Client: My target is an IrrE N-terminal-like domain-containing protein from Spirochaetia: MPVIDREYINELAEHISESLDLSIPVSLEQVVTKLGGELSRQKLPESVDAIIYKMGDAFQIVISEDSKAGNRDRFSIAHELGHLFLHMGYLIDPEKWASTPEYKDSVYLRYGYSEEEFEANEFAAALLMPRSAYAAAVEKYTVAGRCDVAKLADHFQVSKKAALIRGRWLGIFRWQ

The starting design is this nanobody: EVQLVESGGGLVQAGGSLRLSCVASGITISKDILAWYRQPPGNERDWVATILGGLTNYADSVKGRFTVSRDNAKNTLYLQMNSLEPEDTATYYCWDRTRKIWGQGTLVTVSS

The predicted pose of the binder on its target:
Amino acid sequence: MPVIDREYINELAEHISESLDLSIPVSLEQVVTKLGGELSRQKLPESVDAIIYKMGDAFQIVISEDSKAGNRDRFSIAHELGHLFLHMGYLIDPEKWASTPEYKDSVYLRYGYSEEEFEANEFAAALLMPRSAYAAAVEKYTVAGRCDVAKLADHFQVSKKAALIRGRWLGIFRWQ
Amino acid sequence: EVQLVESGGGLVQAGGSLRLSCVASGITISKDILAWYRQPPGNERDWVATILGGLTNYADSVKGRFTVSRDNAKNTLYLQMNSLEPEDTATYYCWDRTRKIWGQGTLVTVSS
Repeated sequence: MPVIDREYINELAEHISESLDLSIPVSLEQVVTKLGGELSRQKLPESVDAIIYKMGDAFQIVISEDSKAGNRDRFSIAHELGHLFLHMGYLIDPEKWASTPEYKDSVYLRYGYSEEEFEANEFAAALLMPRSAYAAAVEKYTVAGRCDVAKLADHFQVSKKAALIRGRWLGIFRWQ
Repeated sequence: EVQLVESGGGLVQAGGSLRLSCVASGITISKDILAWYRQPPGNERDWVATILGGLTNYADSVKGRFTVSRDNAKNTLYLQMNSLEPEDTATYYCWDRTRKIWGQGTLVTVSS
């Protein structure tokens, strides 16, 4: 599959956020509900945090019952929403949606490092930490030339690692 | 009253062009996921194009020939149809996916 442009991914997330009238910090339960999907907790295979699958003309995101990290769950849900829009075509590309396999085939293709997994991560970051809001938060939480990454991460309700990676890809923080 | 009203349909020769309009009233569509669908005679409605903000997607059968656009100041969705073929004959509908509202349709007939 061709690599999806990072600018496209960020624009899509921004437009979805506007269409759904989302605010920071983003409520993933509200997003899933507004999109017509369902969110549930079930036992999942070892090392699986979340899955998404097509269910008729709708979708379901299942979070592992064994997850103990709330902010980790938020990123995992946003990651699956990235697959929903970018790789399954939900609401955006009905031809791609029609060709999307149901349960199981779509669930287990997402493990490992693939172009699609990087794209879904970019979408998750863009949805939870929109570019303009992120830049504003960095300015707010920078004192004497140093950004308080813990406050930045708390502002968006994401992990410090997710907040740092976002800043590096946006060109705000140095790599490393 | 909330309405989507299509216009611009008509009879056109193969190879010709038409521009369809869909004017929204009672709502502001600038943030909505909007689409064009078409229903050929005796068939189901088929997806044509989707627009969300500045992002567009097209059915394979119309890529390169049709362009969807939006004028937020006029609260209007457009479909520019070029290089029309007899297979494009259908009633064309605008669809506000966000609000789940259909327009009433405008008939396009492409003669050979």

How does it sit?

Consultant: All structures and outcomes here are computed rather than measured, with designs judged by a modelled interface score. Numbering runs sequentially along each chain, not by an antibody scheme.

In the binder's CDR2 loop, Leu52 and Leu55 lie against a target helix, together covering Tyr8, Glu11, Leu12, His15 and Ile16. Lys31 in CDR1 meets Glu18 and Ser19 further along that helix. On a nearby target loop, Leu91 touches the binder's Ile33 and Arg97, and Ile92 touches its Thr50. From the nanobody framework, Trp47 rests on target residues Asp93 through Glu95, and the Asp60 backbone hydrogen-bonds to Glu95, leaving two negative charges close together.

Client: What happens with leucine 52 to methionine plus threonine 98 to aspartate?

Consultant: Leu52 rests on the target's His15 and Ile16, while Thr98 in CDR3 grazes Ser19. Predicted affinity is far lower, and the variant cannot be placed reliably. Methionine may fit the helix poorly, or aspartate may bring an unwelcome charge; the trial cannot separate them.

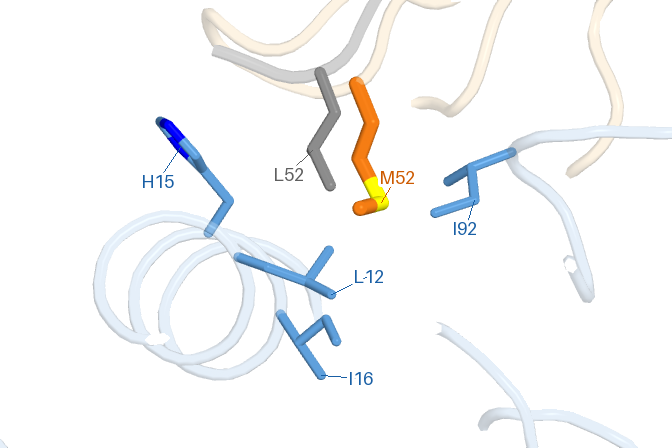
Leucine 52 to methionine near target Leu12, His15, Ile16 and Ile92, with the old side chain gray, the new one orange and target residues blue. The close-ups each come from a single predicted structure, whose polar contacts are dashed; some don't hold up in repeat predictions, and the text doesn't count them.

Client: And glycine 54 to threonine?

Consultant: Gly54, in CDR2, only brushes target His15. This variant is superior by the score and becomes the working design. Thr54 hydrogen-bonds to the target's Glu11 and, through its backbone, to His15, probably fastening the loop to the helix.

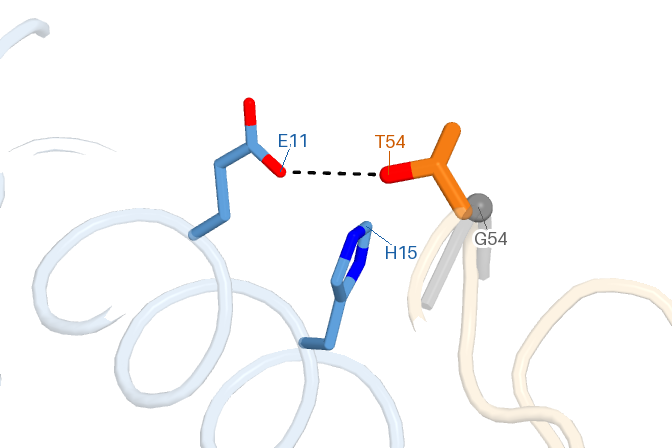
Glycine 54 to threonine, with target Glu11 and His15.

Client: Next door, what about glycine 53 to glutamate?

Consultant: Gly53 also has just a glancing contact with target His15. The variant is expected to be a much weaker binder, with no dependable pose. A long side chain may crowd the helix, and its charge may repel the target's Glu18.

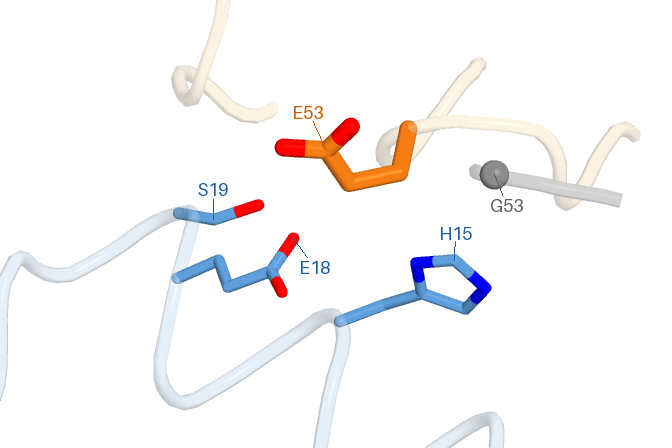
Glycine 53 to glutamate, with target His15, Glu18 and Ser19.

Client: How about leucine 52 to histidine with glycine 53 to tyrosine?

Consultant: Both old residues face target His15, and the leucine also reaches Ile16. The pair is far inferior by the score. Its placement is uncertain, so I can only suggest that two rings are hard to accommodate here.

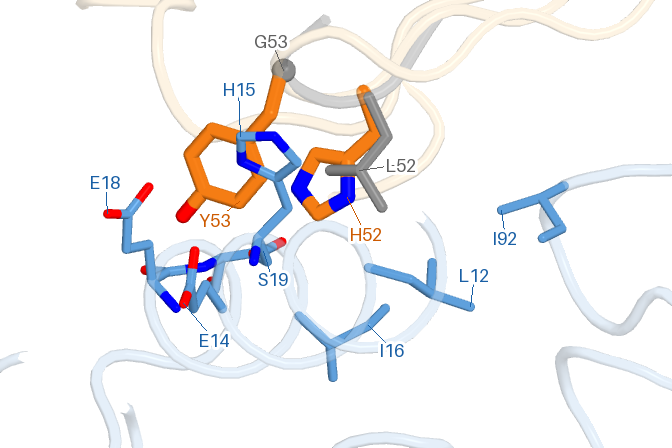
Leucine 52 to histidine and glycine 53 to tyrosine, overlaid on the earlier pose near target residues including His15, Ile16 and Glu18.

Client: What does glycine 53 to asparagine do?

Consultant: It again replaces the glycine that skims target His15, and predicted affinity is lower. Asn53 leans on His15, but the binder's Thr54 loses its backbone hydrogen bond to that residue. Glycine's small size or backbone freedom may matter, which would fit all three replacements.

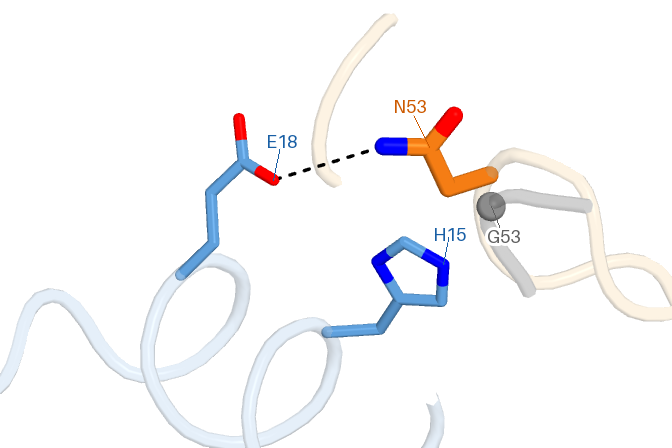
Glycine 53 to asparagine, with target His15 and Glu18.

Client: And alanine 59 to asparagine?

Consultant: Ala59, in CDR2, lightly touches target Glu95. The substitution is inferior by the score. Asn59 hydrogen-bonds to Glu95, the binder's Lys31 gains a salt bridge to target Asp21, and its Thr50 bonds to the Ile92 backbone. However, hydrogen bonds from the binder's Asp60 backbone to Glu95 and from its Thr98 to Ser19 disappear. Those losses may outweigh the gains, though the contacts don't settle it.

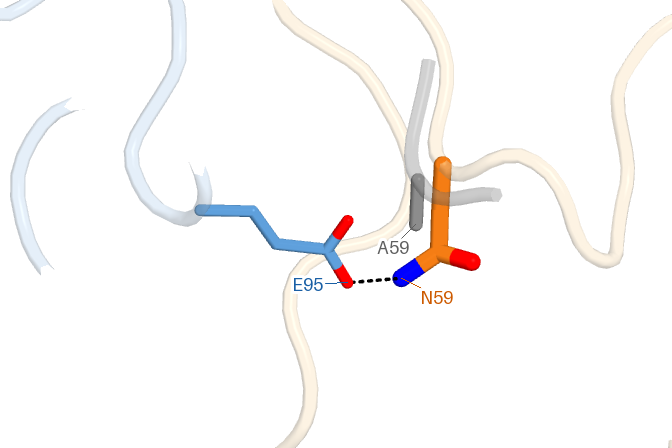
Alanine 59 to asparagine, beside target Glu95.

Client: What comes of asparagine 57 to methionine?

Consultant: Asn57, in CDR2, hydrogen-bonds to the backbone of target Ile92. Predicted affinity is much lower, and no trustworthy pose emerges. Methionine's side chain cannot donate a hydrogen bond, so an anchor is probably lost.

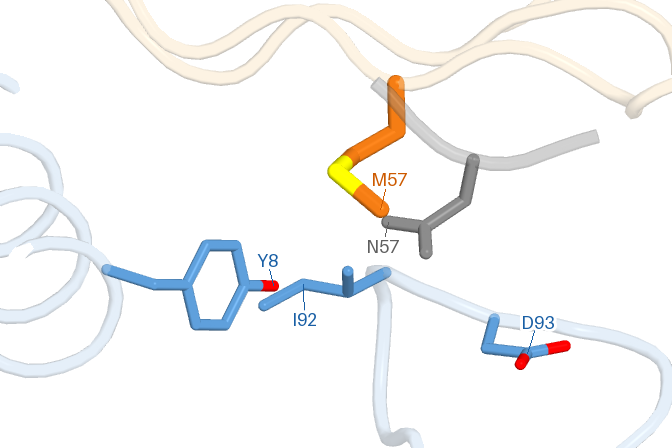
Asparagine 57 to methionine, with target Tyr8, Ile92 and Asp93.

Client: Suppose threonine 54 to isoleucine comes with asparagine 57 to aspartate?

Consultant: Thr54 bonds to the target's Glu11 and His15, and Asn57 to its Ile92 backbone. A far weaker binder is expected, and its position is unresolved. Isoleucine lacks the hydroxyl and aspartate lacks the amide donor, so either could be responsible.

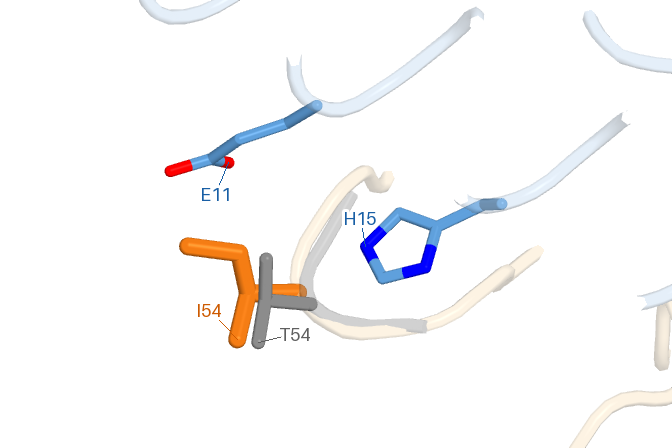
Threonine 54 to isoleucine, overlaid on the earlier pose with target Glu11 and His15.

Client: What about leucine 55 to valine?

Consultant: Leu55 spreads across the target's Tyr8, Glu11, Leu12 and His15. Predicted affinity is higher, so Val55 joins Thr54 in the working design. Valine gives up His15 but keeps the others, and the binder's Asn57 gains a hydrogen bond to Tyr8. A shorter hydrophobic side chain may let the loop settle more comfortably.

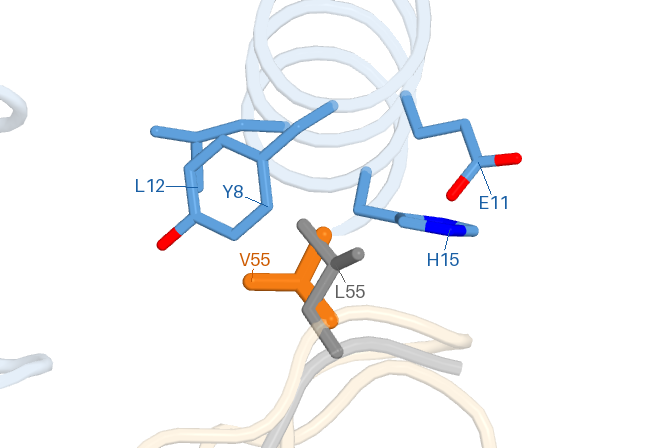
Leucine 55 to valine, with target Tyr8, Glu11, Leu12 and His15.

Client: And lysine 31 to serine together with alanine 59 to arginine?

Consultant: Lys31 lies against target Glu18, its backbone bonded to Ser19, while Ala59 hardly reaches Glu95. By the score, this trial is far inferior. Yet Ser31 keeps the backbone bond and hydrogen-bonds to Glu18, and Arg59 forms a salt bridge with Glu95. These attractive-looking contacts don't explain the result, and neither substitution can be singled out.

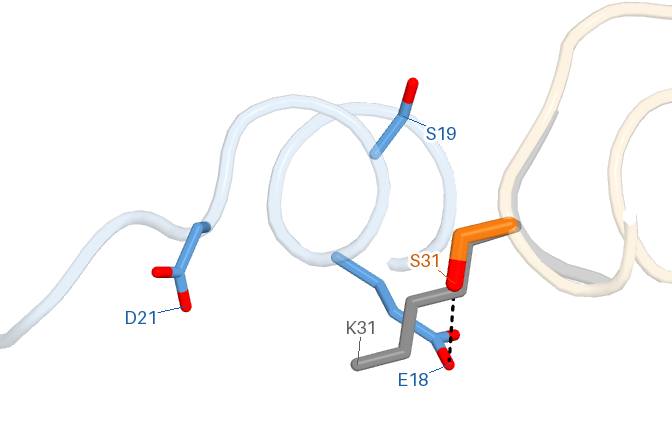
Lysine 31 to serine, with target Glu18, Ser19 and Asp21.

Client: How does threonine 54 to phenylalanine fare?

Consultant: In the working design, Thr54 hydrogen-bonds to target Glu11 and His15, and its backbone also bonds to His15. The variant is expected to be a much weaker binder. Phe54 keeps only the backbone bond, and the binder's Lys31 comes away from Glu18. The hydroxyl is probably what suits threonine to this polar spot.

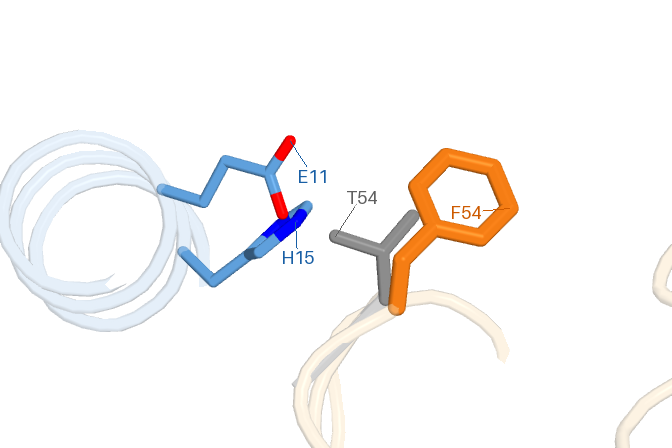
Threonine 54 to phenylalanine, with target Glu11 and His15.

Client: And isoleucine 33 to tyrosine, in CDR1?

Consultant: Ile33 sits against target Leu91. With tyrosine, predicted affinity is far lower, although the ring touches both Leu91 and Ile92. The contacts give no clear cause; perhaps its bulk or hydroxyl suits this hydrophobic patch poorly.

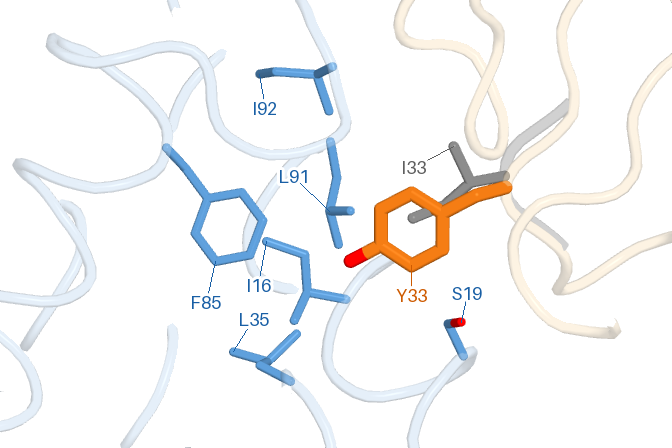
Isoleucine 33 to tyrosine, among target residues including Ile16, Phe85, Leu91 and Ile92.

Client: In CDR3, what about arginine 97 to glutamate with threonine 98 to leucine?

Consultant: Arg97 rests on target Leu91, and Thr98 scarcely meets Ser19. The pair is expected to make a stronger binder, and both enter the working design. Glu97 retains the Leu91 contact, and Leu98 settles against Ser19. Elsewhere, the binder's Val55 leaves Glu11 and its Asn57 loses the bond to Tyr8. Fuller packing by leucine may help, but so may the altered charge, and neither is tested alone.

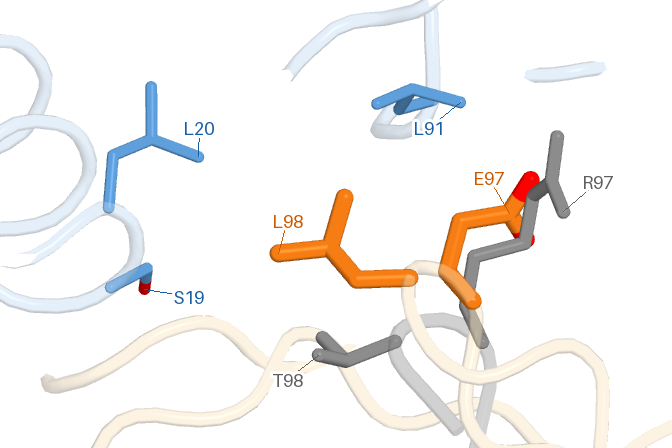
Arginine 97 to glutamate and threonine 98 to leucine, with target Ser19, Leu20 and Leu91.

Client: What happens with valine 55 to threonine plus alanine 59 to tyrosine?

Consultant: Val55 now contacts the target's Tyr8 and Leu12, and Ala59 still grazes Glu95. This combination is inferior by the score. Thr55 keeps only Tyr8, while Tyr59 lies on Glu95. The binder's Asn57 picks up Asp93, but its Asp60 loses the backbone bond to Glu95. Either reduced hydrophobic packing or that missing bond could be the cost.

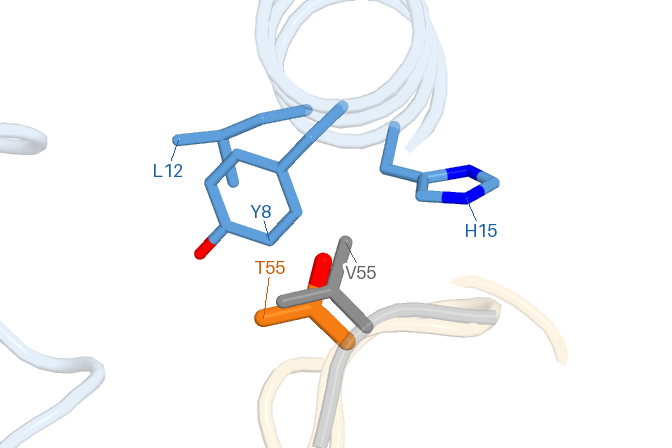
Valine 55 to threonine, with target Tyr8, Leu12 and His15.

Client: And threonine 28 to serine?

Consultant: Thr28, in CDR1, has no consistent contact with the target. Predicted affinity is essentially unchanged, so the working design keeps threonine. Serine finds no lasting partner either, which probably explains the indifference.

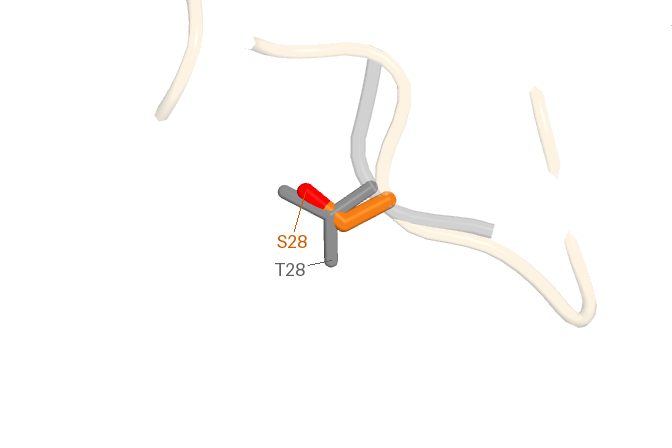
Threonine 28 to serine, with no target residue near enough to show.

Client: Which design is best overall?

Consultant: The one carrying glycine 54 to threonine, leucine 55 to valine, arginine 97 to glutamate and threonine 98 to leucine. Its predicted affinity is far higher than the starting design's, and its interface is modelled with confidence.

Its sequence is: EVQLVESGGGLVQAGGSLRLSCVASGITISKDILAWYRQPPGNERDWVATILGTVTNYADSVKGRFTVSRDNAKNTLYLQMNSLEPEDTATYYCWDELRKIWGQGTLVTVSS

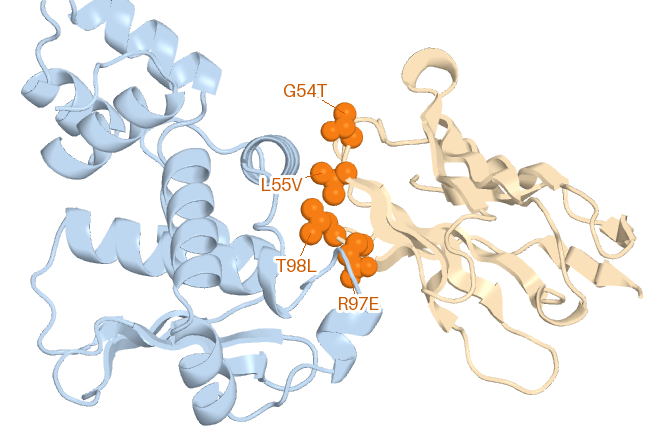
The whole final complex, with the target pale blue, the binder pale orange and side chains that differ from the start as orange spheres.

Client: So what does this target want from a binder?

Consultant: The predictions favor a compact CDR2 against the helix: leucine at 52 on target His15, glycine at 53, threonine at 54 hydrogen-bonding to Glu11 and His15, and a small hydrophobic residue at 55 on Tyr8 and Leu12. At 57, they favor a hydrogen-bond donor such as asparagine for the target's Ile92 backbone.

Around that core, they favor the binder's Ile33 on Leu91, and Glu97 with Leu98, as a pair, against Leu91 and Ser19. The binder's Lys31, Trp47, Thr50 and Asp60 also carry the interface, though their individual worth is untested.

They argue against larger residues at 53 or 59, aromatic rings at 33 or 54, and removing the hydrogen-bonding groups at 54 or 57. An added contact is not enough here, since several variants gain one and still have lower predicted affinity.